# Nanobody variants against a Kurthia PucR helix-turn-helix protein

The starting design was a 123-residue nanobody (VHH) directed at a PucR C-terminal helix-turn-helix domain-containing protein from an unclassified Kurthia. The target sequence may represent a single domain of that protein. All structures and binding outcomes described here were computed, and none was measured.

Target sequence: MRLCVTFFIKTYEEAENTLHYMQMRKQIGVLYYEKLGVNQLFMKQDPEAITQFLTQTLAPLQTPRAQASELEETLRSYIYHSRSITKTAAALHIHQNTLYHRLTKIEELVQMNLNDWNDYLALSLAFHLQQFE

Starting nanobody sequence: QVQLQESGGGLVQAGGSLRLSCTASGRTNVLGAMGWFRQAPGKDREFVAAIDLNDGSTDNAGSVKGRFTISRDNAKNTVYLQMNSLKPEDTAVYYCAALNFGPSPDSSVYNYWGQGTQVTVSS

In silico complex, binder last:
């Protein structure tokens, strides 16, 4: 009895969190807890804390001026393509010189450097978590 | 804040060799590429060579391919330009440049510049 109750409580929390994750991703089918990868670390976090992190990290790229220059999408694509100038410029259908100028502006606005491990990690996590908002 | 200091320029006979050095100081961990540009009197600044600081790949302008080699010494935050088979046409001020991203032949995208070193190739 006691062992079953303890197991159900832990199992229920894991199932509930996994269901929330699948609903946020609009997934159909079966998703096992151990296949969530890094998302296991964040699925129990306060949603307001996640939103605050996203807002503080990405806000400099979400002003009307930055949006008119497509800076947030540019950074997302750069991170997605493993910081490849060639692949990023091709994916965005822009010349490489335009990409260099946008990346310089991005670093100025966020006050971060894309070669700094901590800055790169923070920006990469922000875009990863953003897809669940 | 990154500062670049060139050295190794001078006067050399045609057919000779020189090695230029560029040492980066300050927040050097932000750099993604370093390279060399040159400017002869009355001409526009011209790409010479660049090296990607993350993967070590290099690119040379066609006019110097096979004669100039760019390399890097990670222990000293220093890049080198080995210039062989020098011609009078190579006479110029050589500038070290760096940027936070991958290398480019376009000088307009480089964020940091040295003050330049004179290379003079006599006949």
């Amino acid at each position: 009895m006691r062992l079953c109750v303890t197991f159900f409580i832990k199992t229920y929390e894991e199932a509930e969190n996994t269901l929330h994750y699948m609903q946020m991703r609009k997934q159909i089918g079966v998703l096992y807890y151990e296949k969530l990868g890094v998302n296991q670390l964040f699925m129990k976090q306060d949603p307001e804390a996640i939103t605050q992190f996203l807002t503080q990290t990405l806000a400099p790229l979400q002003t009307p001026r930055a949006q008119a220059s497509e800076l947030e999408e540019t950074l997302r694509s750069y991170i997605y393509h493993s910081r490849s100038i060639t692949k990023t410029a091709a994916a965005l259908h822009i010349h490489q010189n335009t990409l260099y100028h946008r990346l310089t502006k991005i670093e100025e606005l966020v006050q971060m450097n894309l070669n700094d491990w901590n800055d790169y990690l923070a920006l990469s996590l922000a875009f990863h978590l953003q897809q669940f908002e | 804040q990154v500062q670049l200091q060139e050295s190794g320029g001078g006067l050399v006979q045609a057919g000779g060799s020189l090695r230029l050095s560029c040492t980066a100081s300050g927040r050097t961990n932000v750099l993604g590429a370093m390279g060399w540009f040159r400017q002869a009197p009355g001409k526009d600044r011209e790409f010479v060579a660049a090296i990607d600081l993350n993967d070590g790949s290099t690119d040379n302008a066609g006019s110097v391919k096979g004669r100039f080699t760019i390399s890097r010494d990670n222990a000293k935050n220093t890049v080198y330009l080995q210039m062989n088979s020098l011609k009078p046409e190579d006479t110029a001020v050589y500038y070290c440049a760096a940027l936070n991203f991958g290398p480019s032949p376009d000088s307009s995208v480089y964020n940091y510049w040295g003050q330049g070193t004179q290379v003079t190739v006599s006949s």

Residues are numbered sequentially along each chain, without an antibody numbering scheme. The starting design sat on the target mainly through CDR3. Binder L99, S104 and V109 rested against the helical target residue Y100, which also formed hydrogen bonds with the backbone of binder G102 and P103. Binder F101 lay against target Y100, L103, T104 and E107. Binder D106 hydrogen-bonded to target N97, and binder N100 to target E107 and, through a backbone bond, N115. In CDR1, binder V30 met a target loop, leaning on N113 and making a backbone hydrogen bond with N115.

Each variant was built from and compared with the best design so far, termed the incumbent.

## 1. G32->T

For the G32->T variant, the predicted strength of binding shrank sharply. Binder G32, in CDR1, had only grazed target N115, whereas threonine hydrogen-bonded to it. Binder S108 and V109 also gained contacts with target H101, and binder N111 bonded to target T104, but binder F101 lost its packing against T104. The added contacts do not explain so large a decline. Possibly the loop needed the small size or backbone freedom of glycine. The starting design remained the incumbent.

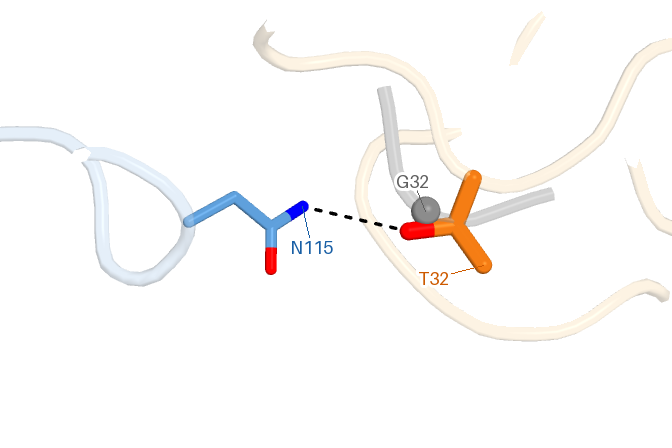
The G32->T edit beside target N115, with the old side chain in gray, the new one in orange and target residues in blue. Dashes in these pictures mark polar contacts in a single prediction; the description keeps to bonds found in a majority of the models.

## 2. L31->N

As a result of L31->N, predicted affinity decreased steeply. Binder L31, in CDR1, had made only marginal contact with target N115, yet the asparagine variant could not be placed reliably on the target. So light a contact does not account for the result. The leucine may have supported the shape of its own loop in a way that a polar amide could not. The edit was discarded.

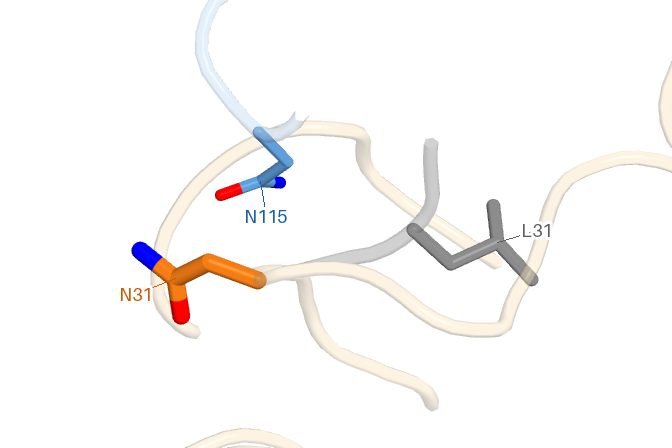
The L31->N edit near target N115, with the variant laid onto the earlier design's pose.

## 3. P103->A

Here P103->A lowered predicted binding. Binder P103, in CDR3, made a backbone hydrogen bond with target Y100, and alanine kept it, so the contacts offer no explanation. Because the proline ring restricts backbone rotation, it may have helped hold CDR3 in a shape suited to the tyrosine. Proline was retained.

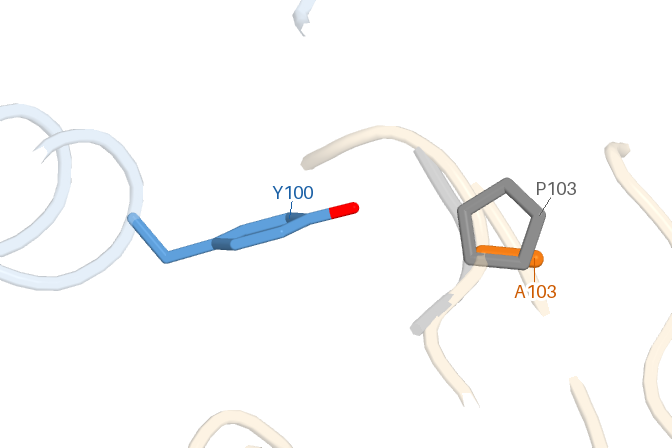
The P103->A edit with target Y100.

## 4. V30->I

For the V30->I variant, the predicted strength of binding grew. Like valine, isoleucine at this CDR1 position lay against target N113 and made a backbone hydrogen bond with target N115. The neighboring binder L31 gained a backbone bond with N115 as well. Isoleucine keeps the branched, nonpolar character of valine and adds one carbon, which may have seated CDR1 more snugly against the target loop. This variant became the incumbent.

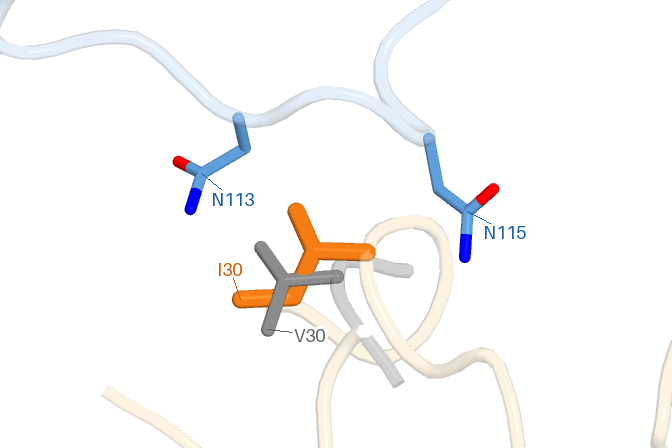
The V30->I edit with target N113 and N115.

## 5. I30->N

As a result of I30->N, predicted affinity decreased greatly. Asparagine preserved the packing against target N113 and the backbone bond with N115, and added a hydrogen bond to N113. However, other CDR1 contacts present in the incumbent disappeared. Binder R27 lost its hydrogen bond to target N113 and its salt bridge with target D116, and binder N29 lost its bond to D116. The new amide may have competed with R27 for N113 and unsettled the loop. Isoleucine stayed.

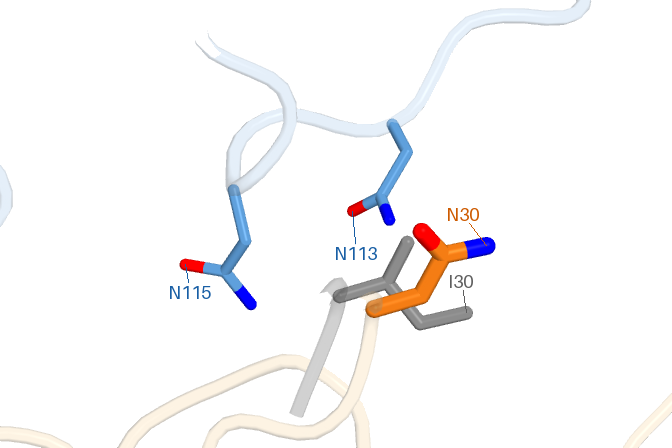
The I30->N edit with target N113 and N115.

## 6. F101->W

Here F101->W lowered predicted binding. In the incumbent, binder F101 of CDR3 nestled among target Y100, L103, T104, E107 and L114. Tryptophan reached the same residues, with a hydrogen bond to T104 replacing the packing there. Binder S108 and V109 picked up target H101, and binder N111 bonded to T104.

Against these gains, binder N29 lost its bond to target D116, binder L31 its backbone bond with target N115, and binder N100 its packing against target E107. The larger ring may have fitted only by shifting the surrounding loops. The edit was not kept.

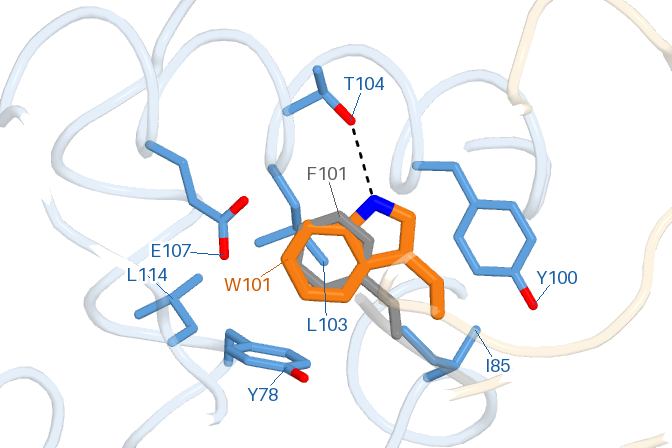
The F101->W edit among target Y78, I85, Y100, L103, T104, E107 and L114.

## 7. D106->Y

For the D106->Y variant, the predicted strength of binding shrank. Binder D106, in CDR3, had both hydrogen-bonded to and rested against the helical target residue N97. Tyrosine merely brushed N97, and binder N100 lost its packing against target E107. A short carboxylate is a good acceptor for an asparagine amide, and the long aromatic side chain apparently could not reproduce that geometry. Aspartate was retained.

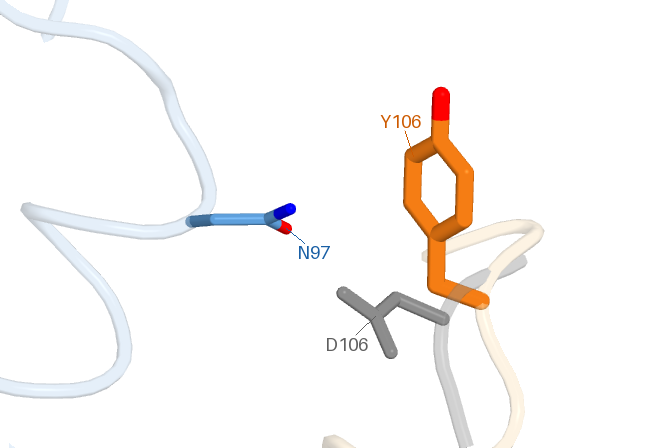
The D106->Y edit with target N97.

## 8. G102->F

As a result of G102->F, predicted affinity decreased sharply. Binder G102, in CDR3, had contributed a backbone hydrogen bond with target Y100. With phenylalanine there, no dependable bound arrangement emerged, so its contacts could not be assessed. A bulky ring may have been hard to accommodate so close to the target surface. The incumbent was unchanged.

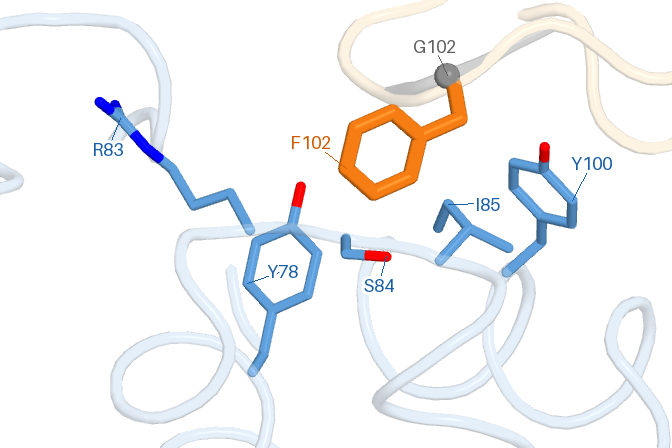
The G102->F edit near target Y78, R83, S84, I85 and Y100, with the variant laid onto the earlier design's pose.

## 9. I30->G

Here I30->G lowered predicted binding. Glycine gave up the packing against target N113 and the backbone bond with N115, making a backbone bond with N113 instead. Binder R27 again lost its links to target N113 and D116. Taken with the valine and asparagine results, this suggested that a nonpolar side chain at binder position 30 helped position CDR1, and that a polar amide there cost more than no side chain at all. Isoleucine was kept.

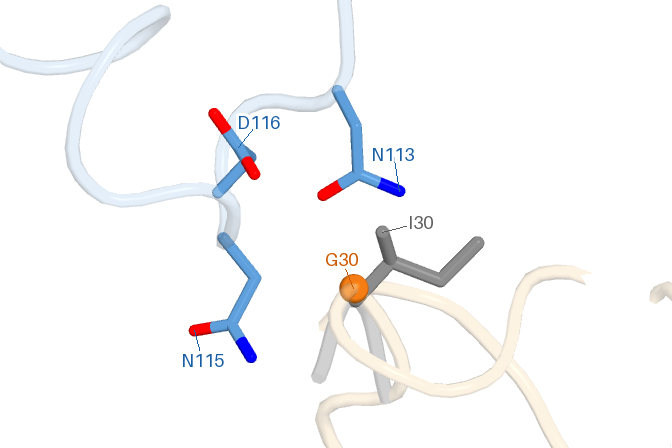
The I30->G edit with target N113, N115 and D116.

## 10. D106->T

For the D106->T variant, the predicted strength of binding shrank drastically. Whereas binder D106 had engaged target N97, the threonine variant had no trustworthy placement. Since small threonine fared worse than large tyrosine, bulk alone could not explain this position. Both replacements removed the carboxylate, and the branching of threonine next to the backbone may also have disturbed CDR3. The edit was discarded.

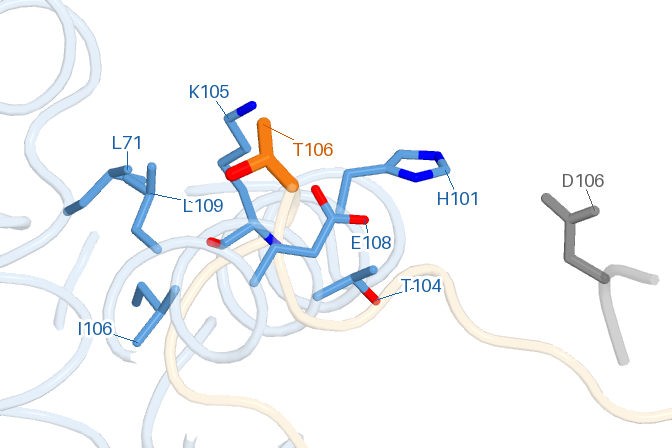
The D106->T edit, with the variant laid onto the earlier design's pose and target L71, H101, T104, K105, I106, E108 and L109 drawn.

## 11. G102->Y

As a result of G102->Y, predicted affinity decreased steeply. Binder G102 had made its backbone bond with target Y100, but the tyrosine variant, like the phenylalanine one, could not be docked with confidence. Adding a hydroxyl did not rescue the ring, which pointed to aromatic bulk as the likely difficulty. The incumbent stood.

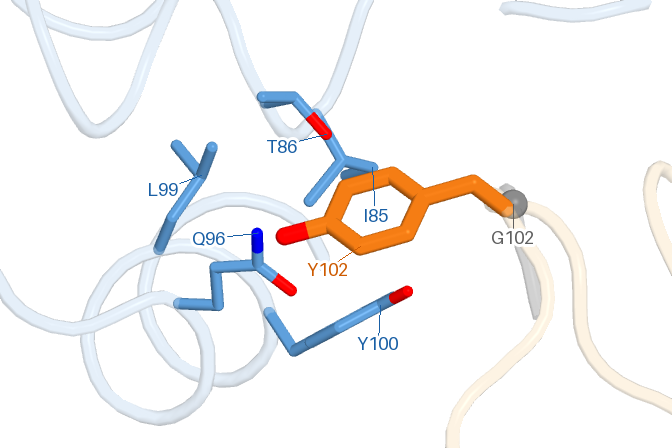
The G102->Y edit near target I85, T86, Q96, L99 and Y100, with the variant laid onto the earlier design's pose.

## 12. G102->D

Here G102->D raised predicted binding. Aspartate kept the backbone bond with target Y100 that glycine had made. It also lay against target I85 and hydrogen-bonded to that residue's backbone. Binder F101 gained packing against I85 and binder N111 a bond to target T104, while binder L31 lost its backbone bond with target N115 and binder N100 its packing against target E107.

Target I85 lies in a helix directly after the loop residues R83 and S84. Backbone NH groups at the start of a helix often lack partners, and a carboxylate suits them well. This may explain why aspartate helped where the aromatic rings did not. The variant became the incumbent, carrying V30->I/G102->D.

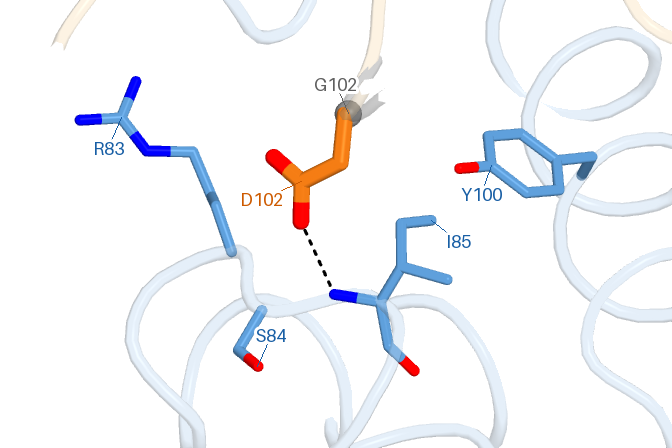
The G102->D edit with target R83, S84, I85 and Y100.

## 13. N29->L

For the N29->L variant, the predicted strength of binding shrank. Binder N29, in CDR1, had hydrogen-bonded to target D116, whereas leucine made no lasting contact with the target. Binder R27 lost its bond to target N113 and its salt bridges with D116 and D119. New packing of binder I30 against target N115 and D116, and of binder N100 against target E107, did not compensate. This acidic patch appeared to favor a hydrogen-bond donor, which leucine's side chain cannot supply. Asparagine was retained.

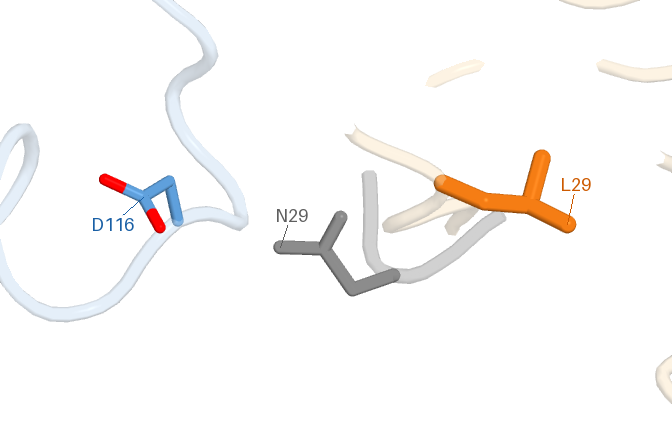
The N29->L edit with target D116.

## 14. D102->E

As a result of D102->E, predicted affinity held about level. Glutamate reproduced the contacts of aspartate, resting against target I85, bonding to its backbone and keeping the backbone bond with target Y100. Backbone bonding with target N115 shifted from binder I30 and N100 to binder L31, and binder F101 exchanged target I85 for L114. The site seemed to accept a carboxylate at either length. With no clear gain, aspartate stayed.

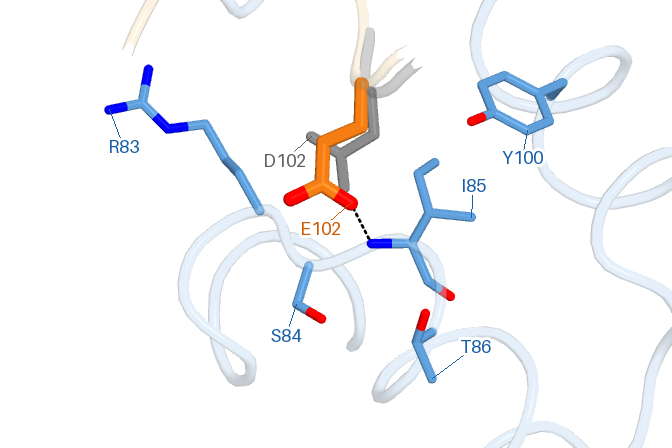
The D102->E edit with target R83, S84, I85, T86 and Y100.

## 15. F101->M

Here F101->M lowered predicted binding markedly. Binder F101 had been surrounded by target I85, Y100, L103, T104 and E107, and the methionine variant yielded no reliable complex. Methionine is hydrophobic but flexible and lacks a flat ring. Together with the milder decline for tryptophan, this suggested a site that preferred an aromatic ring of phenylalanine's size. The edit was not kept.

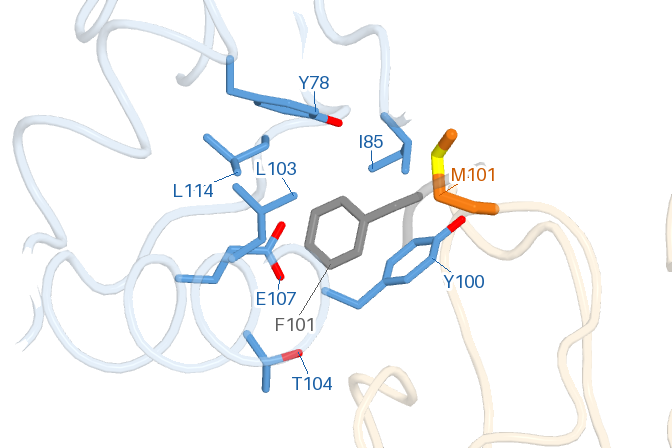
The F101->M edit among target Y78, I85, Y100, L103, T104, E107 and L114.

## Final design

The best design overall was variant 12, which differed from the start by V30->I/G102->D. It was predicted to bind far better than the starting nanobody, and its interface was modelled with confidence.

Final nanobody sequence: QVQLQESGGGLVQAGGSLRLSCTASGRTNILGAMGWFRQAPGKDREFVAAIDLNDGSTDNAGSVKGRFTISRDNAKNTVYLQMNSLKPEDTAVYYCAALNFDPSPDSSVYNYWGQGTQVTVSS

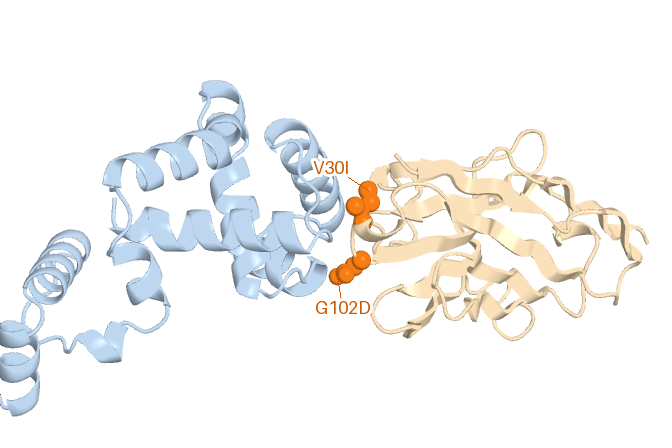
The whole final complex, with the target in pale blue, the binder in pale orange and the side chains changed by V30->I/G102->D as orange spheres.

## What the predictions favor against this target

On the helical face around target Y100, the predictions favored phenylalanine at binder position 101, aspartate or glutamate at 102 to reach the backbone of target I85, proline at 103, and aspartate at 106 to pair with target N97. Binder L99, N100, S104, V109 and N111 also contacted this face but were not varied.

At the target loop from N113 to D116, they favored a branched, nonpolar side chain at binder position 30, with isoleucine ahead of valine. They also favored a hydrogen-bond donor such as asparagine at 29, facing target D116. Binder R27 was never edited, but its salt bridging to this acidic patch was lost in several variants predicted to be weaker. Binder L31 and G32 were best left unchanged despite their light contact, although only one replacement was tried at each.

The predictions disfavored aromatic rings at binder position 102, tryptophan or methionine at 101, tyrosine or threonine at 106, asparagine or glycine at 30, and leucine at 29. A new hydrogen bond was not enough on its own, since G32->T, I30->N and F101->W each made one and still lowered predicted binding. The favored edits kept the original contacts of the edited residue while adding a little nonpolar bulk or reaching a nearby backbone partner.